Scientist: What is the target, and where does the nanobody sit?

Colleague: It is large ribosomal subunit protein bL9 from Planctomycetota, possibly one domain of it. The site spans several strands and neighbouring loops. Every structure and binding outcome here is computed rather than measured.

Scientist: The target sequence is: MTTRKMRTPTFPRLPKGPNGGIQLMLIQNVEHLGKAGDVVEVKPGHANNYLLPEGLAIVATDHHKRMVDKHRAKLAEIEKQRLASLRQLADQLSKQSINVEANANDEGHLYGSVGATEIVSALKANGFTITSEQVRLEGVLKELGLYTVKIQLHQEVGTELKVWVVPTAAN

The starting binder is: EVQLVESGGGLVQPGRSLTLSCAASGSIADSDLVGWYRQAPGKQRELVAAILGEDTLYADSVKGRFTISRDNAKNSIYLQMNSLRPEDTALYYCARYINSRRPVQYWGQGTQVTVSS

Backbone model:
Amino acid sequence: MTTRKMRTPTFPRLPKGPNGGIQLMLIQNVEHLGKAGDVVEVKPGHANNYLLPEGLAIVATDHHKRMVDKHRAKLAEIEKQRLASLRQLADQLSKQSINVEANANDEGHLYGSVGATEIVSALKANGFTITSEQVRLEGVLKELGLYTVKIQLHQEVGTELKVWVVPTAAN
Amino acid sequence: EVQLVESGGGLVQPGRSLTLSCAASGSIADSDLVGWYRQAPGKQRELVAAILGEDTLYADSVKGRFTISRDNAKNSIYLQMNSLRPEDTALYYCARYINSRRPVQYWGQGTQVTVSS
């Protein structure tokens, strides 16, 4: 014998997700579940006894799914373009040679040193904006010469830069 | 004691070419850092080109127009200057720095390059 429910107001039959759960769109951030705007699949009890009554989510419709999918596609395209721009910058840097003028003693040892700060300044003078954290040096450069310096623009985008440490002209 | 003697400067018309030579009195090696500097009137001396082994560096203002080269058999360093412009007018200095051992040793008298109509 089924328990009689009020014919109105009853919640409509909730849409089922691929795993048999209920698909909801979050309207607020919910710890350990997702952010506002996310479409999530949850157990029916979690949906009906917590998320829906507390106003933390609404039933995900085809319209909501379509809007979320459109937003995600836009974000993916933005990230794709950002990575493409970084790869272009990496290619430009790999073809670039910069010089840093430094004072050295008779044996070619610098009186100071050339570190990430000096390299960033030289790059800025050549029209490249790079942070010191993106310059990967094991210590500082202490001698005149030609160095290959690693520039890590992004976790997935790295390149190499030729850095000439040359003597400063007298005066 | 290494002496460097620059030659090849002169007066030329815009668009013409000139080759500067720098003769070294001692042997030069691929490990030597060698450069050409120039000083225009009223300006500070600036690096024009450098060579170390097979690697070269050029100032932006001369890229594609100037070529630095080294001939170890002749103990000479060259600067081929093509498509010369009036702003290339300067006193040109050759400089040699032996890798890790010696500083730039030479800002001597240089060779004058004048580009004018």
């Amino acid at each position: 014998m089924t328990t009689r429910k009020m014919r109105t107001p009853t919640f409509p039959r909730l849409p089922k997700g691929p795993n048999g759960g209920i698909q909801l769109m979050l309207i607020q951030n919910v710890e350990h579940l997702g952010k506002a705007g996310d479409v999530v699949e949850v157990k029916p009890g979690h949906a009906n006894n917590y998320l829906l009554p507390e106003g933390l989510a609404i039933v995900a419709t085809d319209h909501h799914k379509r809007m979320v999918d459109k937003h995600r596609a836009k974000l993916a395209e933005i990230e794709k373009q950002r990575l493409a721009s970084l790869r272009q910058l990496a290619d430009q840097l790999s073809k670039q040679s910069i010089n840093v003028e430094a004072n050295a003693n008779d044996e070619g040892h610098l009186y100071g040193s050339v570190g990430a700060t000096e390299i960033v300044s030289a790059l800025k003078a050549n029209g490249f904006t790079i942070t010191s954290e993106q310059v990967r040096l094991e210590g500082v450069l202490k001698e005149l010469g030609l160095y290959t310096v690693k520039i890590q623009l992004h976790q997935e985008v790295g390149t190499e830069l030729k850095v000439w440490v040359v003597p400063t002209a007298a005066n | 004691e290494v002496q460097l003697v620059e030659s090849g400067g002169g007066l030329v018309q815009p668009g013409r070419s000139l080759t500067l030579s720098c003769a070294a009195s001692g042997s030069i090696a691929d490990s030597d850092l060698v450069g050409w500097y120039r000083q225009a009137p009223g300006k500070q001396r600036e690096l024009v080109a450098a060579i170390l082994g097979e690697d070269t560096l050029y100032a932006d203002s001369v890229k594609g127009r100037f070529t630095i080269s080294r001939d170890n058999a002749k103990n000479s360093i060259y600067l081929q200057m093509n498509s010369l412009r009036p702003e290339d007018t300067a006193l040109y200095y050759c400089a040699r720095y032996i890798n890790s051992r010696r500083p730039v040793q030479y800002w001597g008298q240089g060779t004058q390059v004048t580009v004018s109509s």

Numbering runs sequentially along each chain, not by an antibody scheme. Does the binder's L33I variant hold on to the target more tightly?

Colleague: Seemingly not; its predicted grip loosens sharply. L33, in CDR1, rests against target W164 and V166, while the isoleucine candidate has no reliable pose. Both residues are hydrophobic, so shape probably matters.

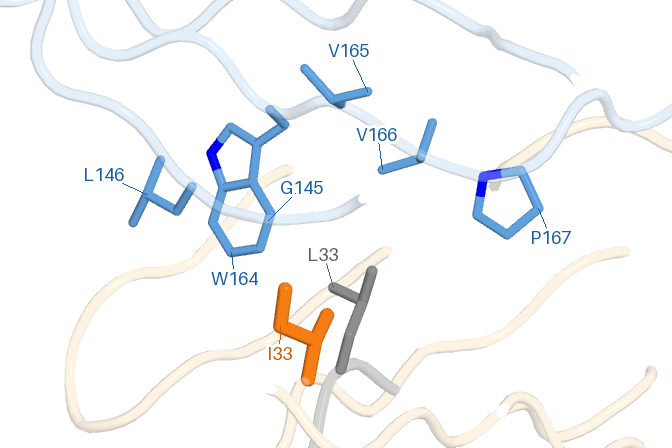
L33I near target W164 and V166, with the old side chain gray, the new one orange and target residues blue. The close-ups each come from a single predicted structure, whose polar contacts are dashed; the text goes by what most predictions agree on, which may be fewer bonds.

Scientist: Does D55V weaken or strengthen the association?

Colleague: It greatly weakens it in the prediction. D55, in CDR2, lies against target L146 and W164 and forms a salt bridge with target K162. Valine cannot pair charges, a plausible cause, though the candidate's placement is uncertain.

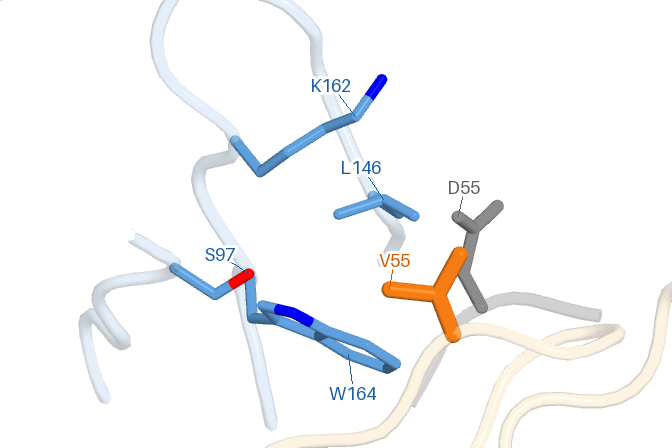
D55V beside target L146, K162 and W164.

Scientist: Does the binder bind better with L33Y?

Colleague: No, it is predicted to bind far worse. No dependable pose emerges; tyrosine may be too bulky for leucine's place beside target W164 and V166.

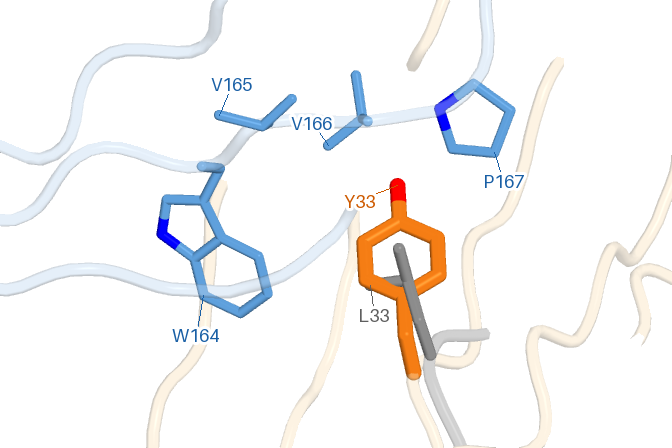
L33Y beside target W164, V166 and P167.

Scientist: After R102N, how well does it bind?

Colleague: Probably about as well as before, by the prediction. This CDR3 arginine only grazes target E107, and asparagine makes no lasting contact, so little seems at stake.

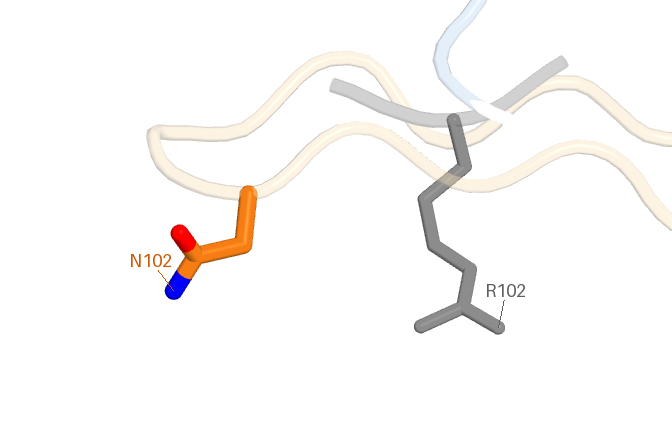
R102N, with the old binder laid onto the new pose and no target residue close enough to draw.

Scientist: Does the P103S candidate hold on more tightly?

Colleague: Seemingly not; its modelled grip stays similar. Proline, in CDR3, brushes target D106. Serine meets target E107 and makes a backbone hydrogen bond with it, without evident benefit. The starting design remains the baseline.

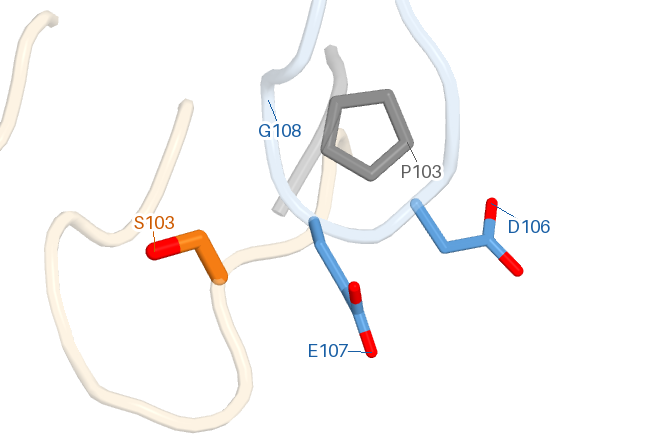
P103S near target D106 and E107, with the old binder laid onto the new pose.

Scientist: Does A50Y weaken or strengthen the association?

Colleague: It strengthens the predicted association. In CDR2, alanine reaches only target W164, whereas tyrosine also reaches V166 and P167. The ring probably covers more of this hydrophobic surface. A50Y joins the baseline.

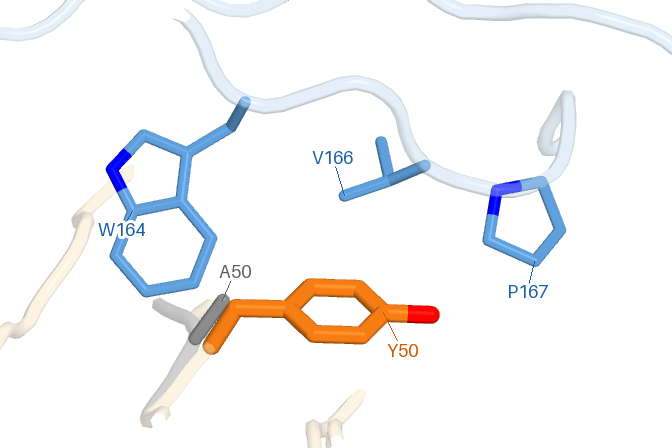
A50Y beside target W164, V166 and P167.

Scientist: Does the binder bind better with I51F?

Colleague: No, far worse, as computed. I51, in CDR2, hardly meets target W164, and the candidate lacks a trustworthy pose. The contacts don't explain the drop; perhaps phenylalanine disturbs the binder's own packing.

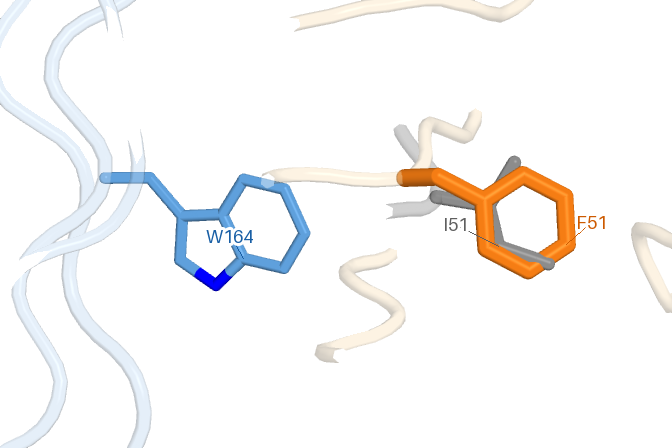
I51F near target W164, with the variant laid onto the earlier design's pose.

Scientist: After P103K, how well does it bind?

Colleague: Probably better than before, the prediction says. In this baseline proline leans on target E107; lysine merely skims target D106. The gain may come from rearranging CDR3: binder R102 gains a hydrogen bond to target H109 and a salt bridge with target E143. The backbone bond to target D106 passes from binder Q105 to V104, while binder Q105 and W107 leave target P167. P103K is kept.

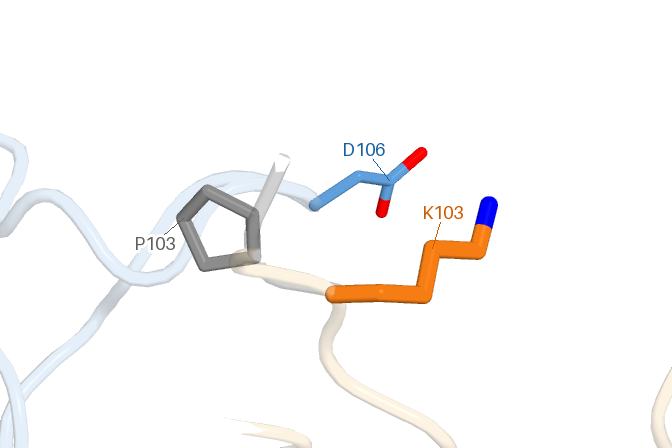
P103K near target D106, with the old binder laid onto the new pose.

Scientist: Does the Y97L candidate hold on more tightly?

Colleague: Seemingly not; its computed grip loosens greatly. Y97, in CDR3, sits against target G108 and L144 and hydrogen-bonds to target E143. Leucine keeps no stable contact, probably for want of tyrosine's reach and hydroxyl. The pose shifts, binder R45 leaves target A169, and binder R102 loses its salt bridge.

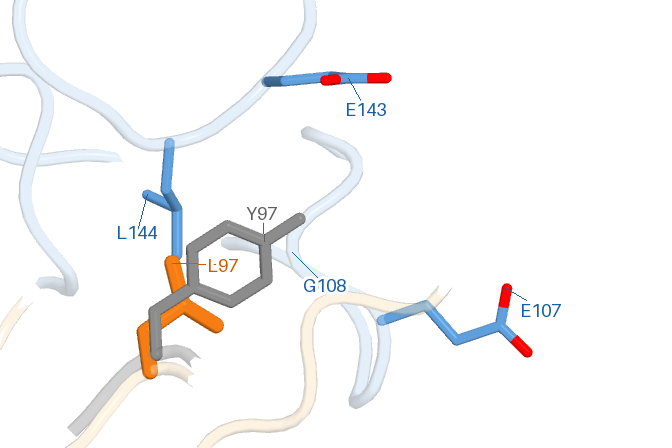
Y97L among target G108, E143 and L144.

Scientist: Do V104R and Q105L together weaken or strengthen the association?

Colleague: They strengthen it, as modelled. In CDR3, V104's backbone bond to target D106 goes, and arginine only brushes that residue. Q105 has no lasting contact, but leucine takes over the bond and nestles against target D106, L144 and P167, plausibly suiting the nonpolar pair.

Meanwhile, binder K103 takes over the salt bridge with target E143 from binder R102, which also loses target H109, and binder Y97 bonds to target E107's backbone. Both replacements enter the baseline, and neither can be credited alone.

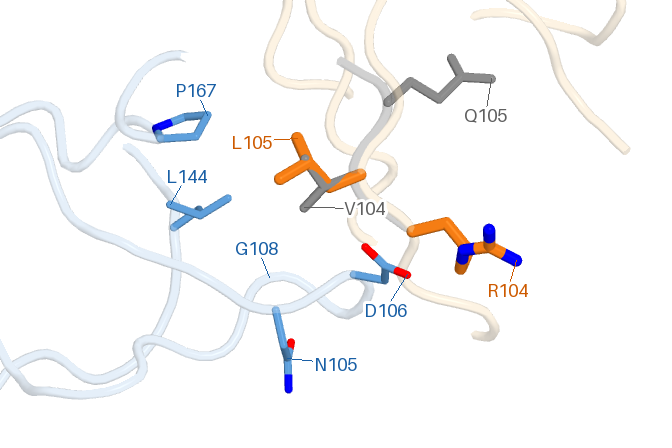
V104R and Q105L near target D106, L144 and P167.

Scientist: Does the binder bind better with Y50M and L57V?

Colleague: No, predicted binding is worse. Methionine still meets target W164 and V166. Valine, also in CDR2, keeps target W164 but trades N99 for S97. Binder Y37 gains packing against target P167, but target E143 loses its hydrogen bond from binder Y97 and its packing with binder K103. Smaller side chains may fit less snugly, though either replacement could be responsible.

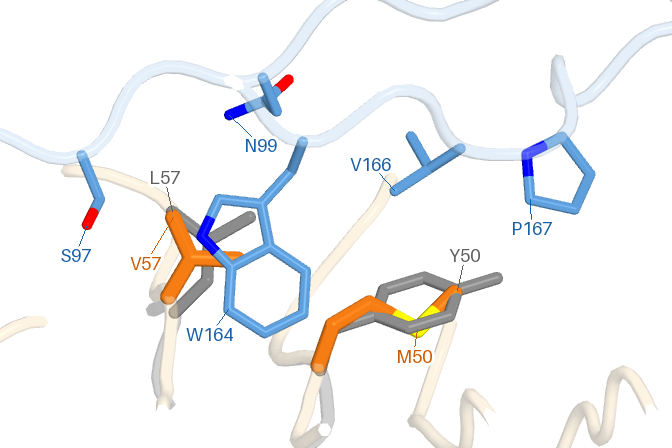
Y50M and L57V near target S97, N99, W164 and V166.

Scientist: After L33V, how well does it bind?

Colleague: Much less well than before, by the prediction. Valine touches target W164 as leucine does, and binder Y50 gains target P167, but binder Y97 loses its hydrogen bonds to target E107 and E143. The shorter side chain may change how the binder settles.

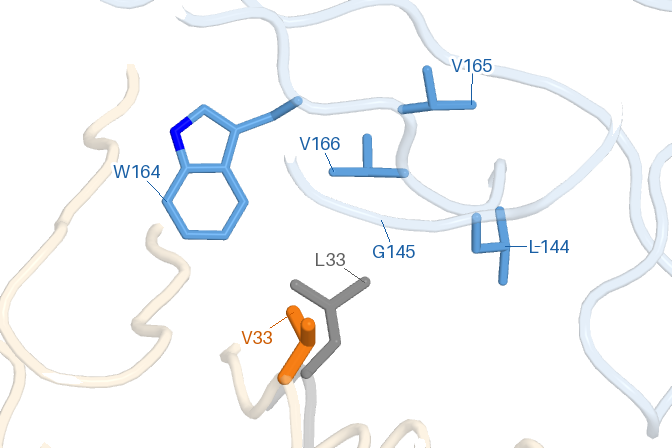
L33V near target L144, W164 and V166.

Scientist: Does the L57I candidate hold on more tightly?

Colleague: Seemingly not; its expected grip stays similar. Isoleucine retains target N99 and W164 and adds S97 and I98. Touching more residues need not help, and the baseline keeps leucine.

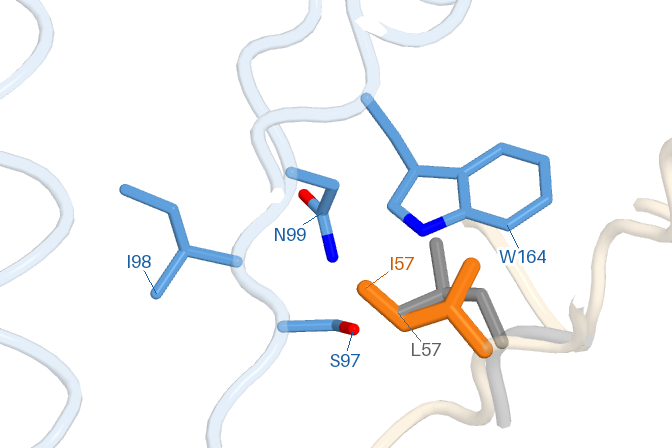
L57I beside target S97, I98, N99 and W164.

Scientist: Do L33F and L105K together weaken or strengthen the association?

Colleague: They are predicted to weaken it severely. Phenylalanine adds target G145 and V166 to W164. Lysine keeps target P167 but loses D106 and L144. Target E143 also loses its hydrogen bond from binder Y97 and its contacts with binder K103. Crowding by the ring or charge beside nonpolar residues could contribute; this candidate cannot separate them.

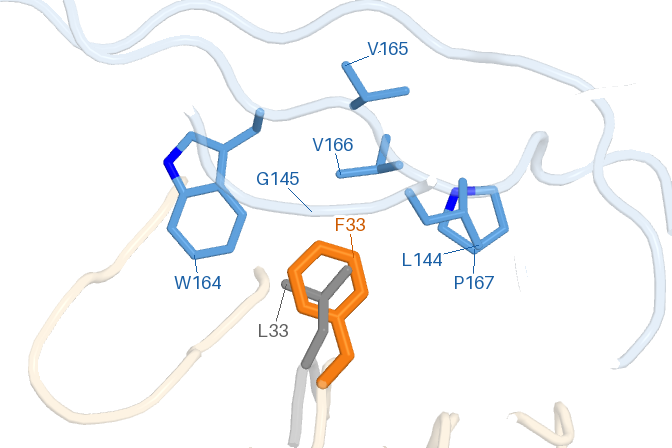
L33F near target G145, W164 and V166.

Scientist: Does the binder bind better with L33A?

Colleague: No, far worse in the model. Alanine loses leucine's contact with target W164, presumably being too short. Binder Y97's hydrogen bond and binder K103's packing with target E143 disappear too, and binder L105 leaves target L144.

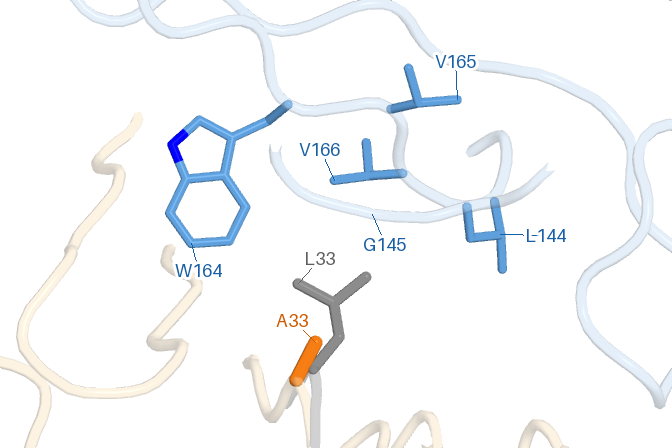
L33A near target L144, W164 and V166.

Scientist: Which candidate ranks best overall?

Colleague: The one carrying A50Y, P103K, V104R and Q105L, predicted to bind far better than the start, with a confidently modelled interface.

Its sequence is: EVQLVESGGGLVQPGRSLTLSCAASGSIADSDLVGWYRQAPGKQRELVAYILGEDTLYADSVKGRFTISRDNAKNSIYLQMNSLRPEDTALYYCARYINSRRKRLYWGQGTQVTVSS

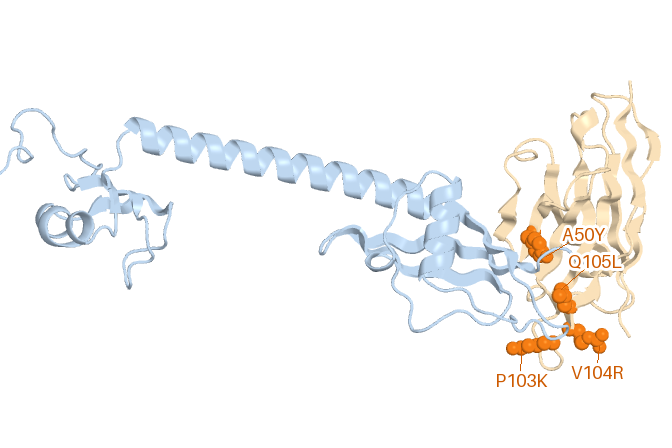
The final complex, target pale blue and binder pale orange, with side chains that differ from the start as orange spheres.

Scientist: What does this target want from a binder?

Colleague: The predictions favor hydrophobic cover around target W164: binder L33, Y50 and L52, with leucine or isoleucine at 57. They favor complementary charges, binder D55 for target K162 and binder K103 for target E143. Against the target's loops, they favor binder Y97 and L105, both combining packing with hydrogen bonds, though L105 is assessed only alongside R104. The binder's framework residues Y37, R45 and W107 meet target P167 through A170, and its L47 meets target N99, but none is varied.

On the binder, the predictions argue against isoleucine, valine, alanine or tyrosine at 33, phenylalanine at 51, valine at 55 and leucine at 97, and against pairing Y50M with L57V or L33F with L105K.